Designing a minibinder against a Pseudomonas NlpC/P60 protein

The site on this Pseudomonas NlpC/P60 domain-containing protein poses a mixed chemical problem. Aromatic rings lie among histidines, serines, several arginines and an aspartate, many of them on loops, so a binder has to cover nonpolar surface without stranding the polar groups beside it. Our 65-residue minibinder meets the site with two helices.

Target sequence: MHRLLQSARQLVGTPYRWGGTSAKTGFDCSGLLVYLFRKEIGLELPRTTRSMIHQKHRQVPRHALKPGDAVFFSHNGGARVSHVGLYLGDDRFIHAPRSGKTVRIDSLSNSYWDRNFTTARRFRH

Starting binder sequence: QPGLSEDEKEAMMALILSEVREDKLELLEEARKRGASGAATRRLRAYMESEMEALNAALEALFNQ

The predicted pose of the binder on its target:
Amino acid sequence: MHRLLQSARQLVGTPYRWGGTSAKTGFDCSGLLVYLFRKEIGLELPRTTRSMIHQKHRQVPRHALKPGDAVFFSHNGGARVSHVGLYLGDDRFIHAPRSGKTVRIDSLSNSYWDRNFTTARRFRH
Amino acid sequence: QPGLSEDEKEAMMALILSEVREDKLELLEEARKRGASGAATRRLRAYMESEMEALNAALEALFNQ
Repeated sequence: MHRLLQSARQLVGTPYRWGGTSAKTGFDCSGLLVYLFRKEIGLELPRTTRSMIHQKHRQVPRHALKPGDAVFFSHNGGARVSHVGLYLGDDRFIHAPRSGKTVRIDSLSNSYWDRNFTTARRFRH
Repeated sequence: QPGLSEDEKEAMMALILSEVREDKLELLEEARKRGASGAATRRLRAYMESEMEALNAALEALFNQ
């Protein structure tokens, strides 16, 4: 767990790249998690956010989030997730947000992230 | 959008783009599963990437009016 969070923080500033899964060239949101969990946990996550939540992993309610949980969001309050980040604690999560930006830390205290939070998963080691 | 902070605008753009990204990635993965050649897959990916860049630019222009 500590290594996962440390590696994630070291990736702040890495360019966003649509479809990306590489620290050398950049990440999109789910590609960042695929990279981190493969590298630090040895767990192969599916490529898309929707595939990630279809796996029967531990669902985590918003109030029980712990560092290392995957937090999932949907556009416009819908049921279909489309974005994911890695929870760091204290309402903060790290993610690759969009083209032209870099991997960054944002907050669930932002009202738009807050109201569009959909579900979370705790993936084992 | 009226009444949104800069941080909320950024979050909105990220989520709009992520929905389209997800749909395009699903199509790309389906094409690979159906046996699309590596060359055909690379062409489709490059086209989809250019569409995402154009959508991103359009959203930035809209939110910064």

All structures and effects of substitutions here are computed predictions, not measurements. Each mutant is made from the current lead, initially the starting binder, and compared with it.

1. L15N/E26K changes two residues on binder helix 1: Leu15, nestled among the target's His75, His83, Tyr112, Trp113 and Asn116, and Glu26, paired with target Arg50 and Arg80. Predicted affinity turns out much lower. Asn15 only grazes target His75 and Asn76, and Lys26 loses both salt bridges. A polar amide in an aromatic pocket and a positive charge near arginines could both be to blame.

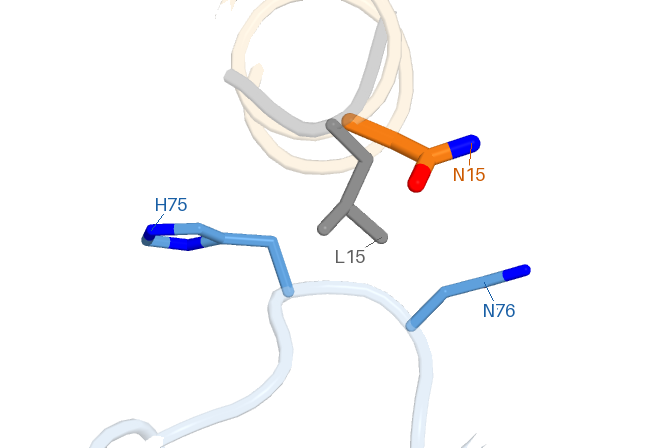
L15N near target His75 and Asn76, with the old binder laid onto the new pose, the old side chain gray, the new one orange and target residues blue. The close-ups each come from a single predicted structure, whose polar contacts are dashed; only those that persist from model to model count as bonds in the text.

2. K24F/L25F replaces two helix 1 residues that lie against target Trp18. Seemingly, this mutant's predicted affinity is higher, and it becomes the current lead. Both phenylalanines contact Trp18, and Phe25 also reaches target Thr48. The broader rings probably cover this patch better, though their separate contributions are unknown.

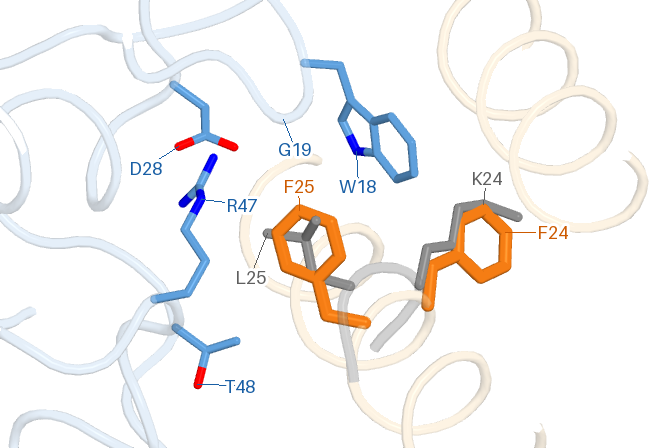
K24F/L25F with target Trp18, Arg47 and Thr48.

3. R21P/E22D alters helix 1 where Arg21 lies against target Trp18 and Asp28, and Glu22 hydrogen-bonds to the backbone of target Thr49 and Arg50. The modelled complex is much less stable. The binder can no longer be placed reliably, so there are no new contacts to read. Proline may distort the helix, and aspartate may be too short to reach the target backbone.

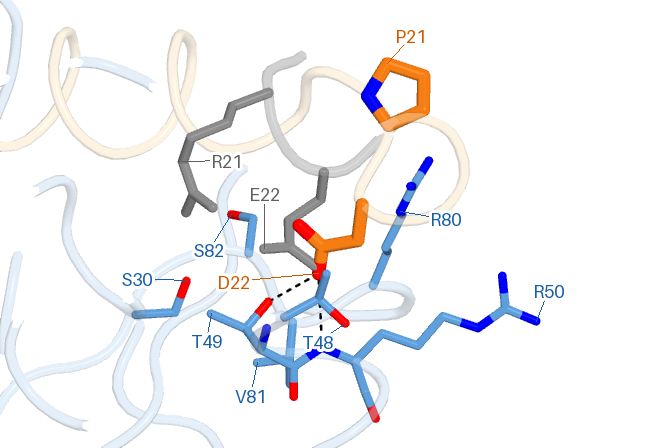
R21P/E22D with target Thr49, Arg50 and Ser82.

4. R21K/M48L exchanges the same arginine, together with Met48 on helix 2, which rests on target Trp18. Predicted binding stays about where it was, so the current lead stands. Lys21 keeps the Trp18 contact and forms a salt bridge with target Asp28, while Leu48 only brushes Trp18. Another long, positive side chain apparently serves at position 21.

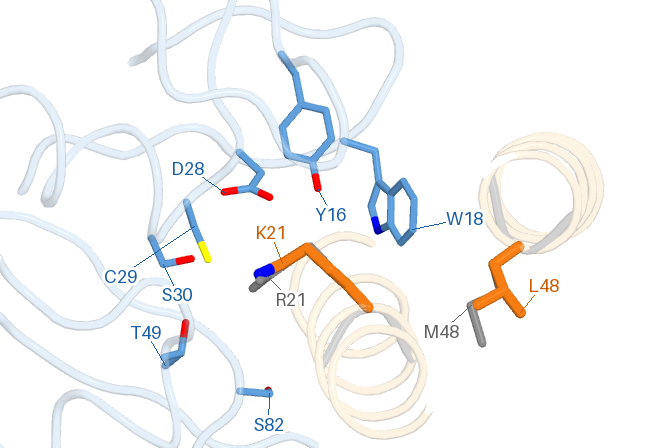
R21K/M48L with target Tyr16, Trp18 and Asp28.

5. M12Y/L15N/E49L/N56Q spans both helices. Beforehand, Met12 touches target Tyr112, Leu15 fills its pocket (now including target Phe73), Glu49 touches target Trp18, and Asn56 hydrogen-bonds to target Arg98 and Ser99. Computed binding seems far weaker than for the current lead. Tyr12 and Leu49 stay in contact, but Gln56 loses the Arg98 bond and Asn15 retains only target His75 and Trp113. Poor filling of the pocket is again a suspect.

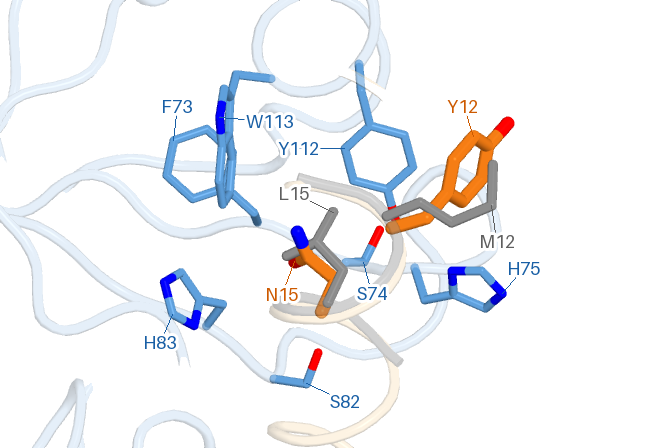
M12Y/L15N with target His75, Tyr112 and Trp113.

6. D7P/A11S/E26K/M48Q replaces Asp7, which skims target Arg104 and Asn110, and Ala11, which sits on target Tyr112 and Trp113, along with the arginine-paired Glu26 and the Trp18-facing Met48. Affinity is expected to decrease. Pro7 stays peripheral, Ser11 gains a hydrogen bond to Trp113 and Gln48 still meets Trp18, but Lys26 has no lasting partner. The charge reversal may contribute, although the other substitutions cannot be cleared.

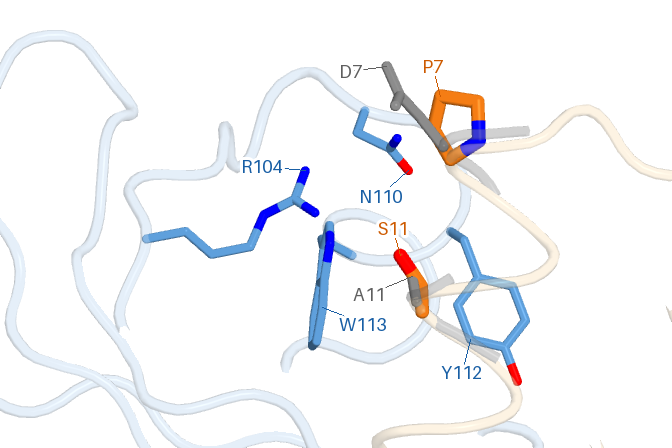
D7P/A11S with target Arg104, Asn110, Tyr112 and Trp113.

7. M48L/M52S replaces two helix 2 methionines that lean on target Trp18. Predicted affinity turns out higher, and this becomes the current lead. Leu48 hardly reaches the ring, Ser52 hydrogen-bonds to it, and binder Arg45 gains a bond to the backbone of target Gly19. Shorter side chains may let the helix settle better against this loop, so the serine's hydrogen bond need not be the cause.

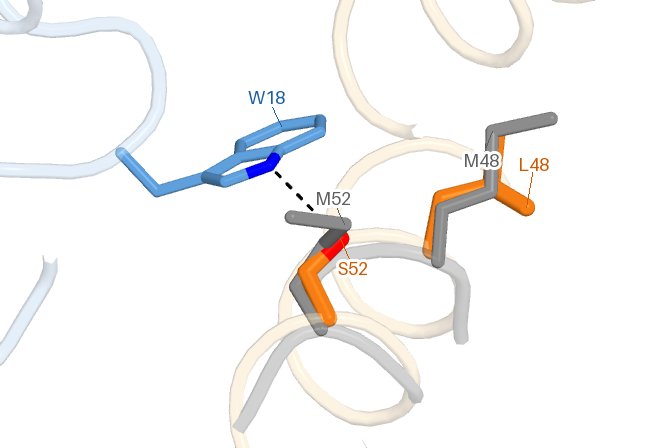
M48L/M52S beside target Trp18.

8. M12F/L15N changes Met12, on target Tyr112, and Leu15, in the neighbouring aromatic pocket. This mutant's modelled affinity appears much lower than the current lead's. Phe12 finds no consistent contact, and Asn15 touches only target His75. Every mutant carrying L15N has fared badly, which points to a need for leucine's nonpolar bulk, though the substitution is never made alone.

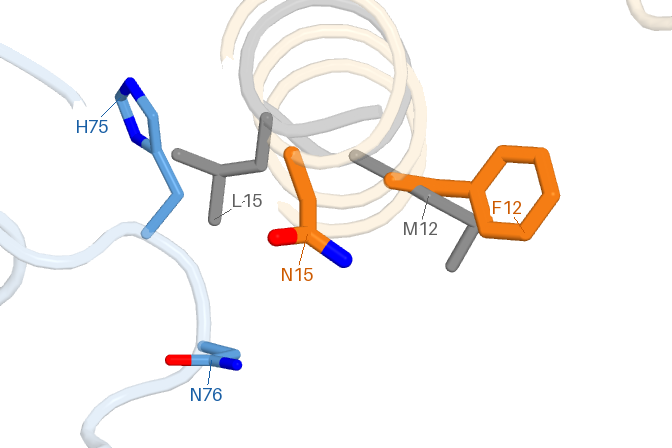
M12F/L15N near target His75 and Asn76, with the old binder laid onto the new pose.

9. M12A/E49R trims the methionine on target Tyr112 and reverses the charge of the glutamate on target Trp18. The complex is predicted to be about equally stable, and neither substitution is kept. Ala12 and Arg49 preserve those contacts, although Arg49 comes close to the like charge of target Arg17. Neither a long side chain at 12 nor an acid at 49 seems necessary.

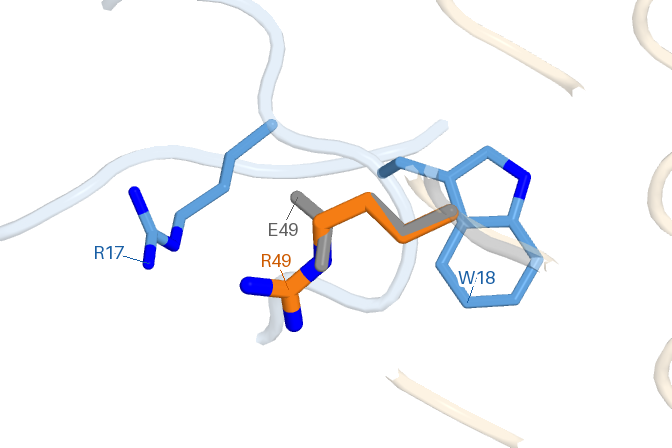
E49R with target Arg17 and Trp18.

10. E8S/E49L removes two acids: Glu8, which hydrogen-bonds to target Ser111 and touches Tyr112 from the start of helix 1, and Glu49, on target Trp18. Predicted binding holds roughly steady, leaving the current lead in place. Ser8 makes only glancing contacts, while Leu49 still lies on Trp18. The Ser111 bond probably adds little, perhaps because water competes for it.

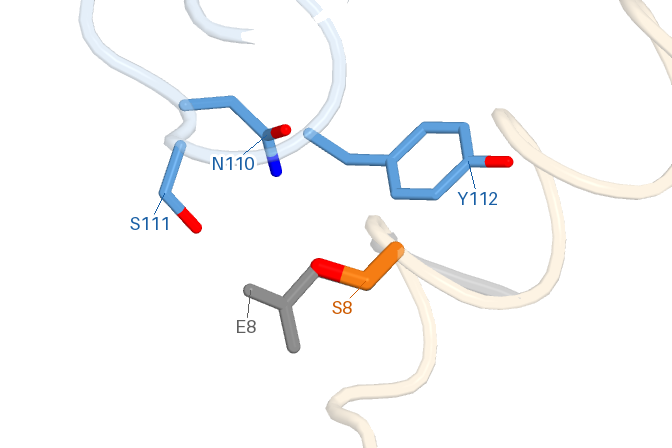
E8S with target Asn110, Ser111 and Tyr112.

11. E26Q/S52A neutralizes the partner of target Arg50 and Arg80 and removes the hydroxyl bonded to target Trp18. Computed binding strength seems level with the current lead, which is retained. Gln26 scarcely reaches Arg50, and Ala52 touches Trp18 without a hydrogen bond. This suggests that the salt bridges are dispensable and that small size matters more at 52 than the hydroxyl.

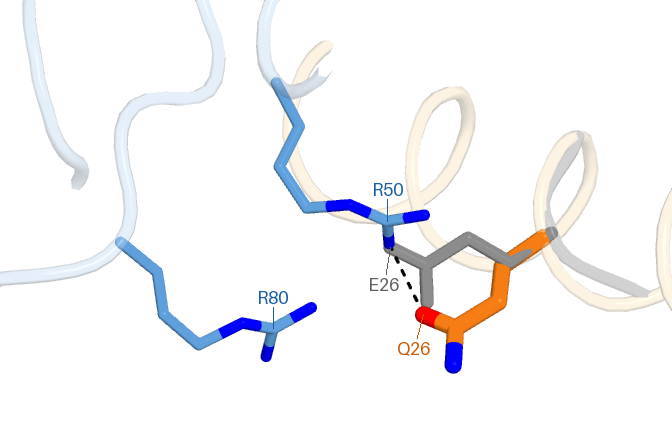
E26Q with target Arg50 and Arg80.

12. M13E/L48V changes Met13, which lies along target Arg98 from helix 1, and Leu48, at the fringe of target Trp18. Affinity is expected to fall sharply. Glu13 forms a salt bridge with Arg98 and Val48 contacts Trp18, so the new contacts do not explain the loss. The cost may be indirect, since binder Glu10 trades Arg98 for target Arg104 and binder Glu53 loses its bond to target Ser99.

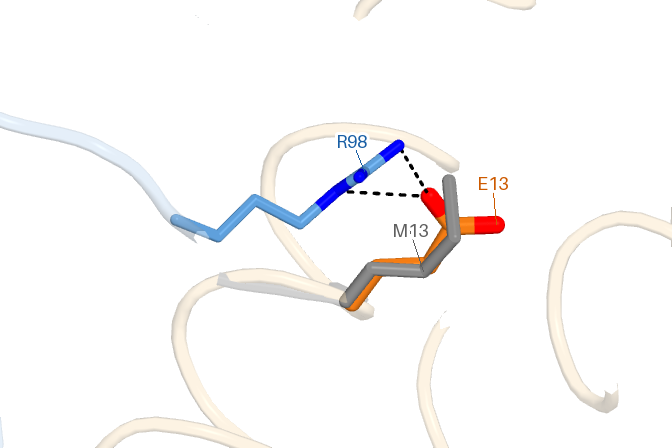
M13E beside target Arg98.

13. E10V/M12I/A14Q/R21I runs along helix 1. Glu10 pairs with target Arg98 and Lys101, Met12 touches target Tyr112, Ala14 fits against target Pro97 and Trp113, and Arg21 engages target Tyr16, Trp18 and Asp28. Predicted affinity turns out far lower, with no dependable binding geometry. Removing two charged anchors and crowding the alanine's space are plausible causes that cannot be separated here.

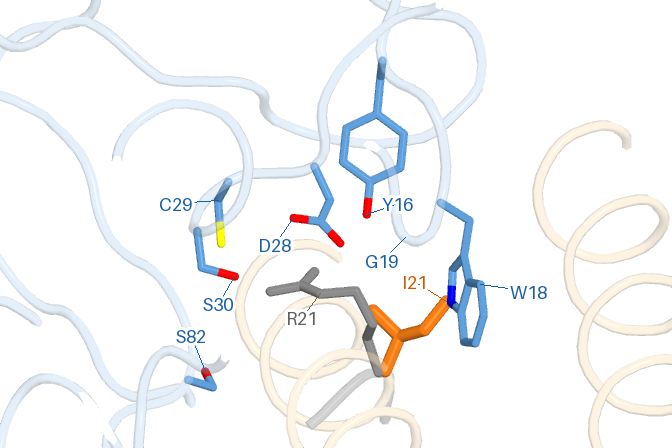
R21I near target Tyr16, Trp18 and Asp28, with the mutant laid onto the earlier design's pose.

14. M12A/R21K shortens the residue on target Tyr112 and swaps the arginine paired with target Asp28. Modelled affinity is seemingly about the same, and the current lead stays. Ala12 still touches Tyr112, and Lys21 keeps the salt bridge while hydrogen-bonding to target Ser30 instead of Tyr16. Charge and reach appear to matter more than arginine's particular hydrogen bonds.

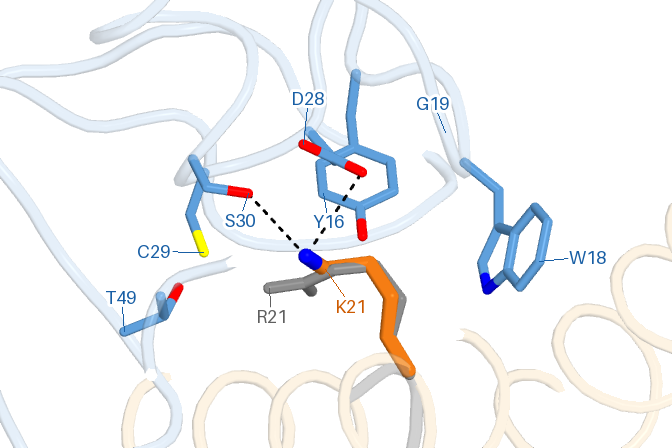
R21K with target Tyr16, Trp18, Asp28 and Ser30.

15. M12A/T41I/E49K/A61V changes Met12, on target Tyr112, and Glu49, on target Trp18, plus two helix 2 residues with no persistent target contact. The predicted complex is more stable, and all four substitutions pass into the current lead. Ala12 and Lys49 keep the same partners, and Ile41 and Val61 remain off the interface. The contacts offer no explanation for the gain.

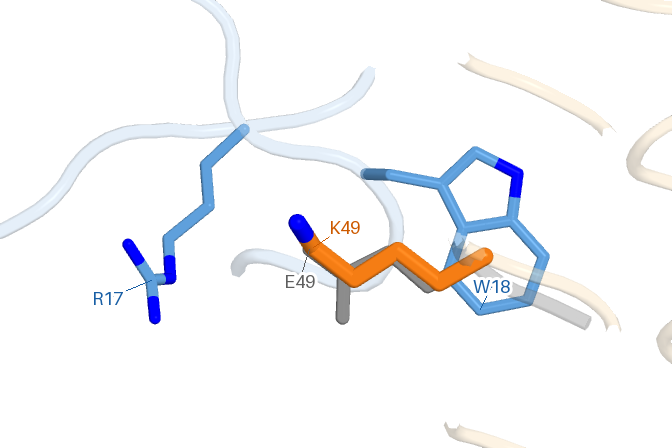
E49K with target Arg17 and Trp18.

16. E10W/A11V/L15Y/E22D alters Glu10, paired with target Arg98 and Lys101; Ala11 and Leu15, against target Tyr112 and Trp113; and Glu22, bonded to target Thr49 and Arg50. Predicted binding drops steeply, and no trustworthy arrangement of the complex emerges. The larger side chains may overfill this face of helix 1, while losing both glutamates may undo its polar anchoring.

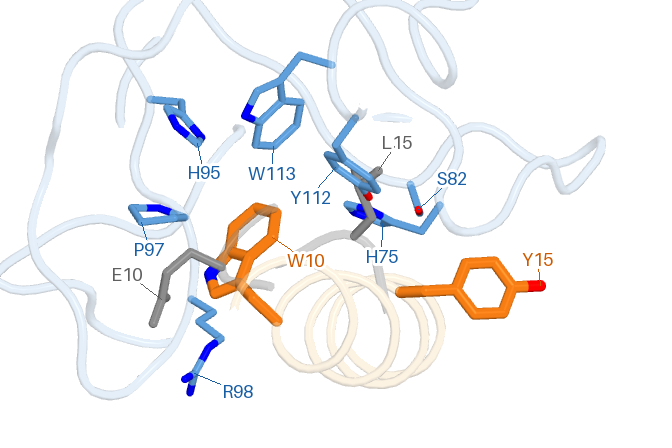
E10W/L15Y with target His75, Arg98, Tyr112 and Trp113.

17. F24Q/K49R changes one residue on each helix, both lying against target Trp18. Computed binding strength seems level with the current lead, so neither is adopted. Both new residues contact Trp18, with Arg49 again near target Arg17. Gln24 gains a hydrogen bond to Trp18 as binder Ser52 loses its own. Position 24 apparently does not require an aromatic ring.

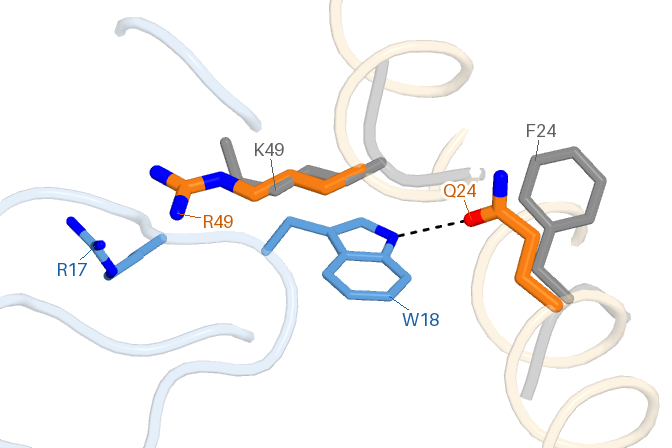
F24Q/K49R with target Arg17 and Trp18.

The best design is mutant 15, which carries M12A/K24F/L25F/T41I/M48L/E49K/M52S/A61V relative to the start. It is predicted to bind far better than the starting binder, with a confidently modelled interface.

Final binder sequence: QPGLSEDEKEAAMALILSEVREDFFELLEEARKRGASGAAIRRLRAYLKSESEALNAALEVLFNQ

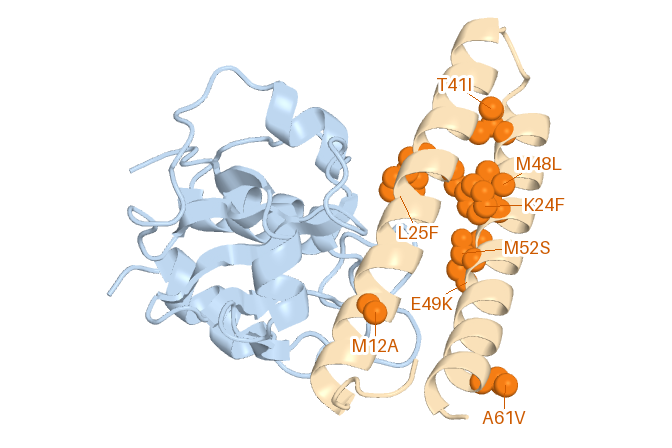
The final complex, with the target pale blue, the binder pale orange and side chains that differ from the start as orange spheres.

The predictions favor a binder anchored through helix 1, although each preference is inferred from combined substitutions. They favor leucine at 15 in the pocket around target His75, Tyr112 and Trp113, arginine or lysine at 21 against target Asp28, and glutamate at 22 reaching the backbone of target Thr49 and Arg50. The best design also keeps alanines at 11 and 14, and binder Glu10 and Met13 beside target Arg98.

Around target Trp18, the favored arrangement is phenylalanine at binder position 25, phenylalanine or glutamine at 24, leucine at 48 and a small residue at 52. Positions 8 and 49 tolerate change, alanine suffices at 12, and 26 can be neutral.

The predictions argue against asparagine or tyrosine at 15, proline or isoleucine at 21, a shorter acid at 22, nonpolar residues at 10 and lysine at 26. They also disfavor M13E/L48V, where an added salt bridge accompanies a much weaker predicted interface.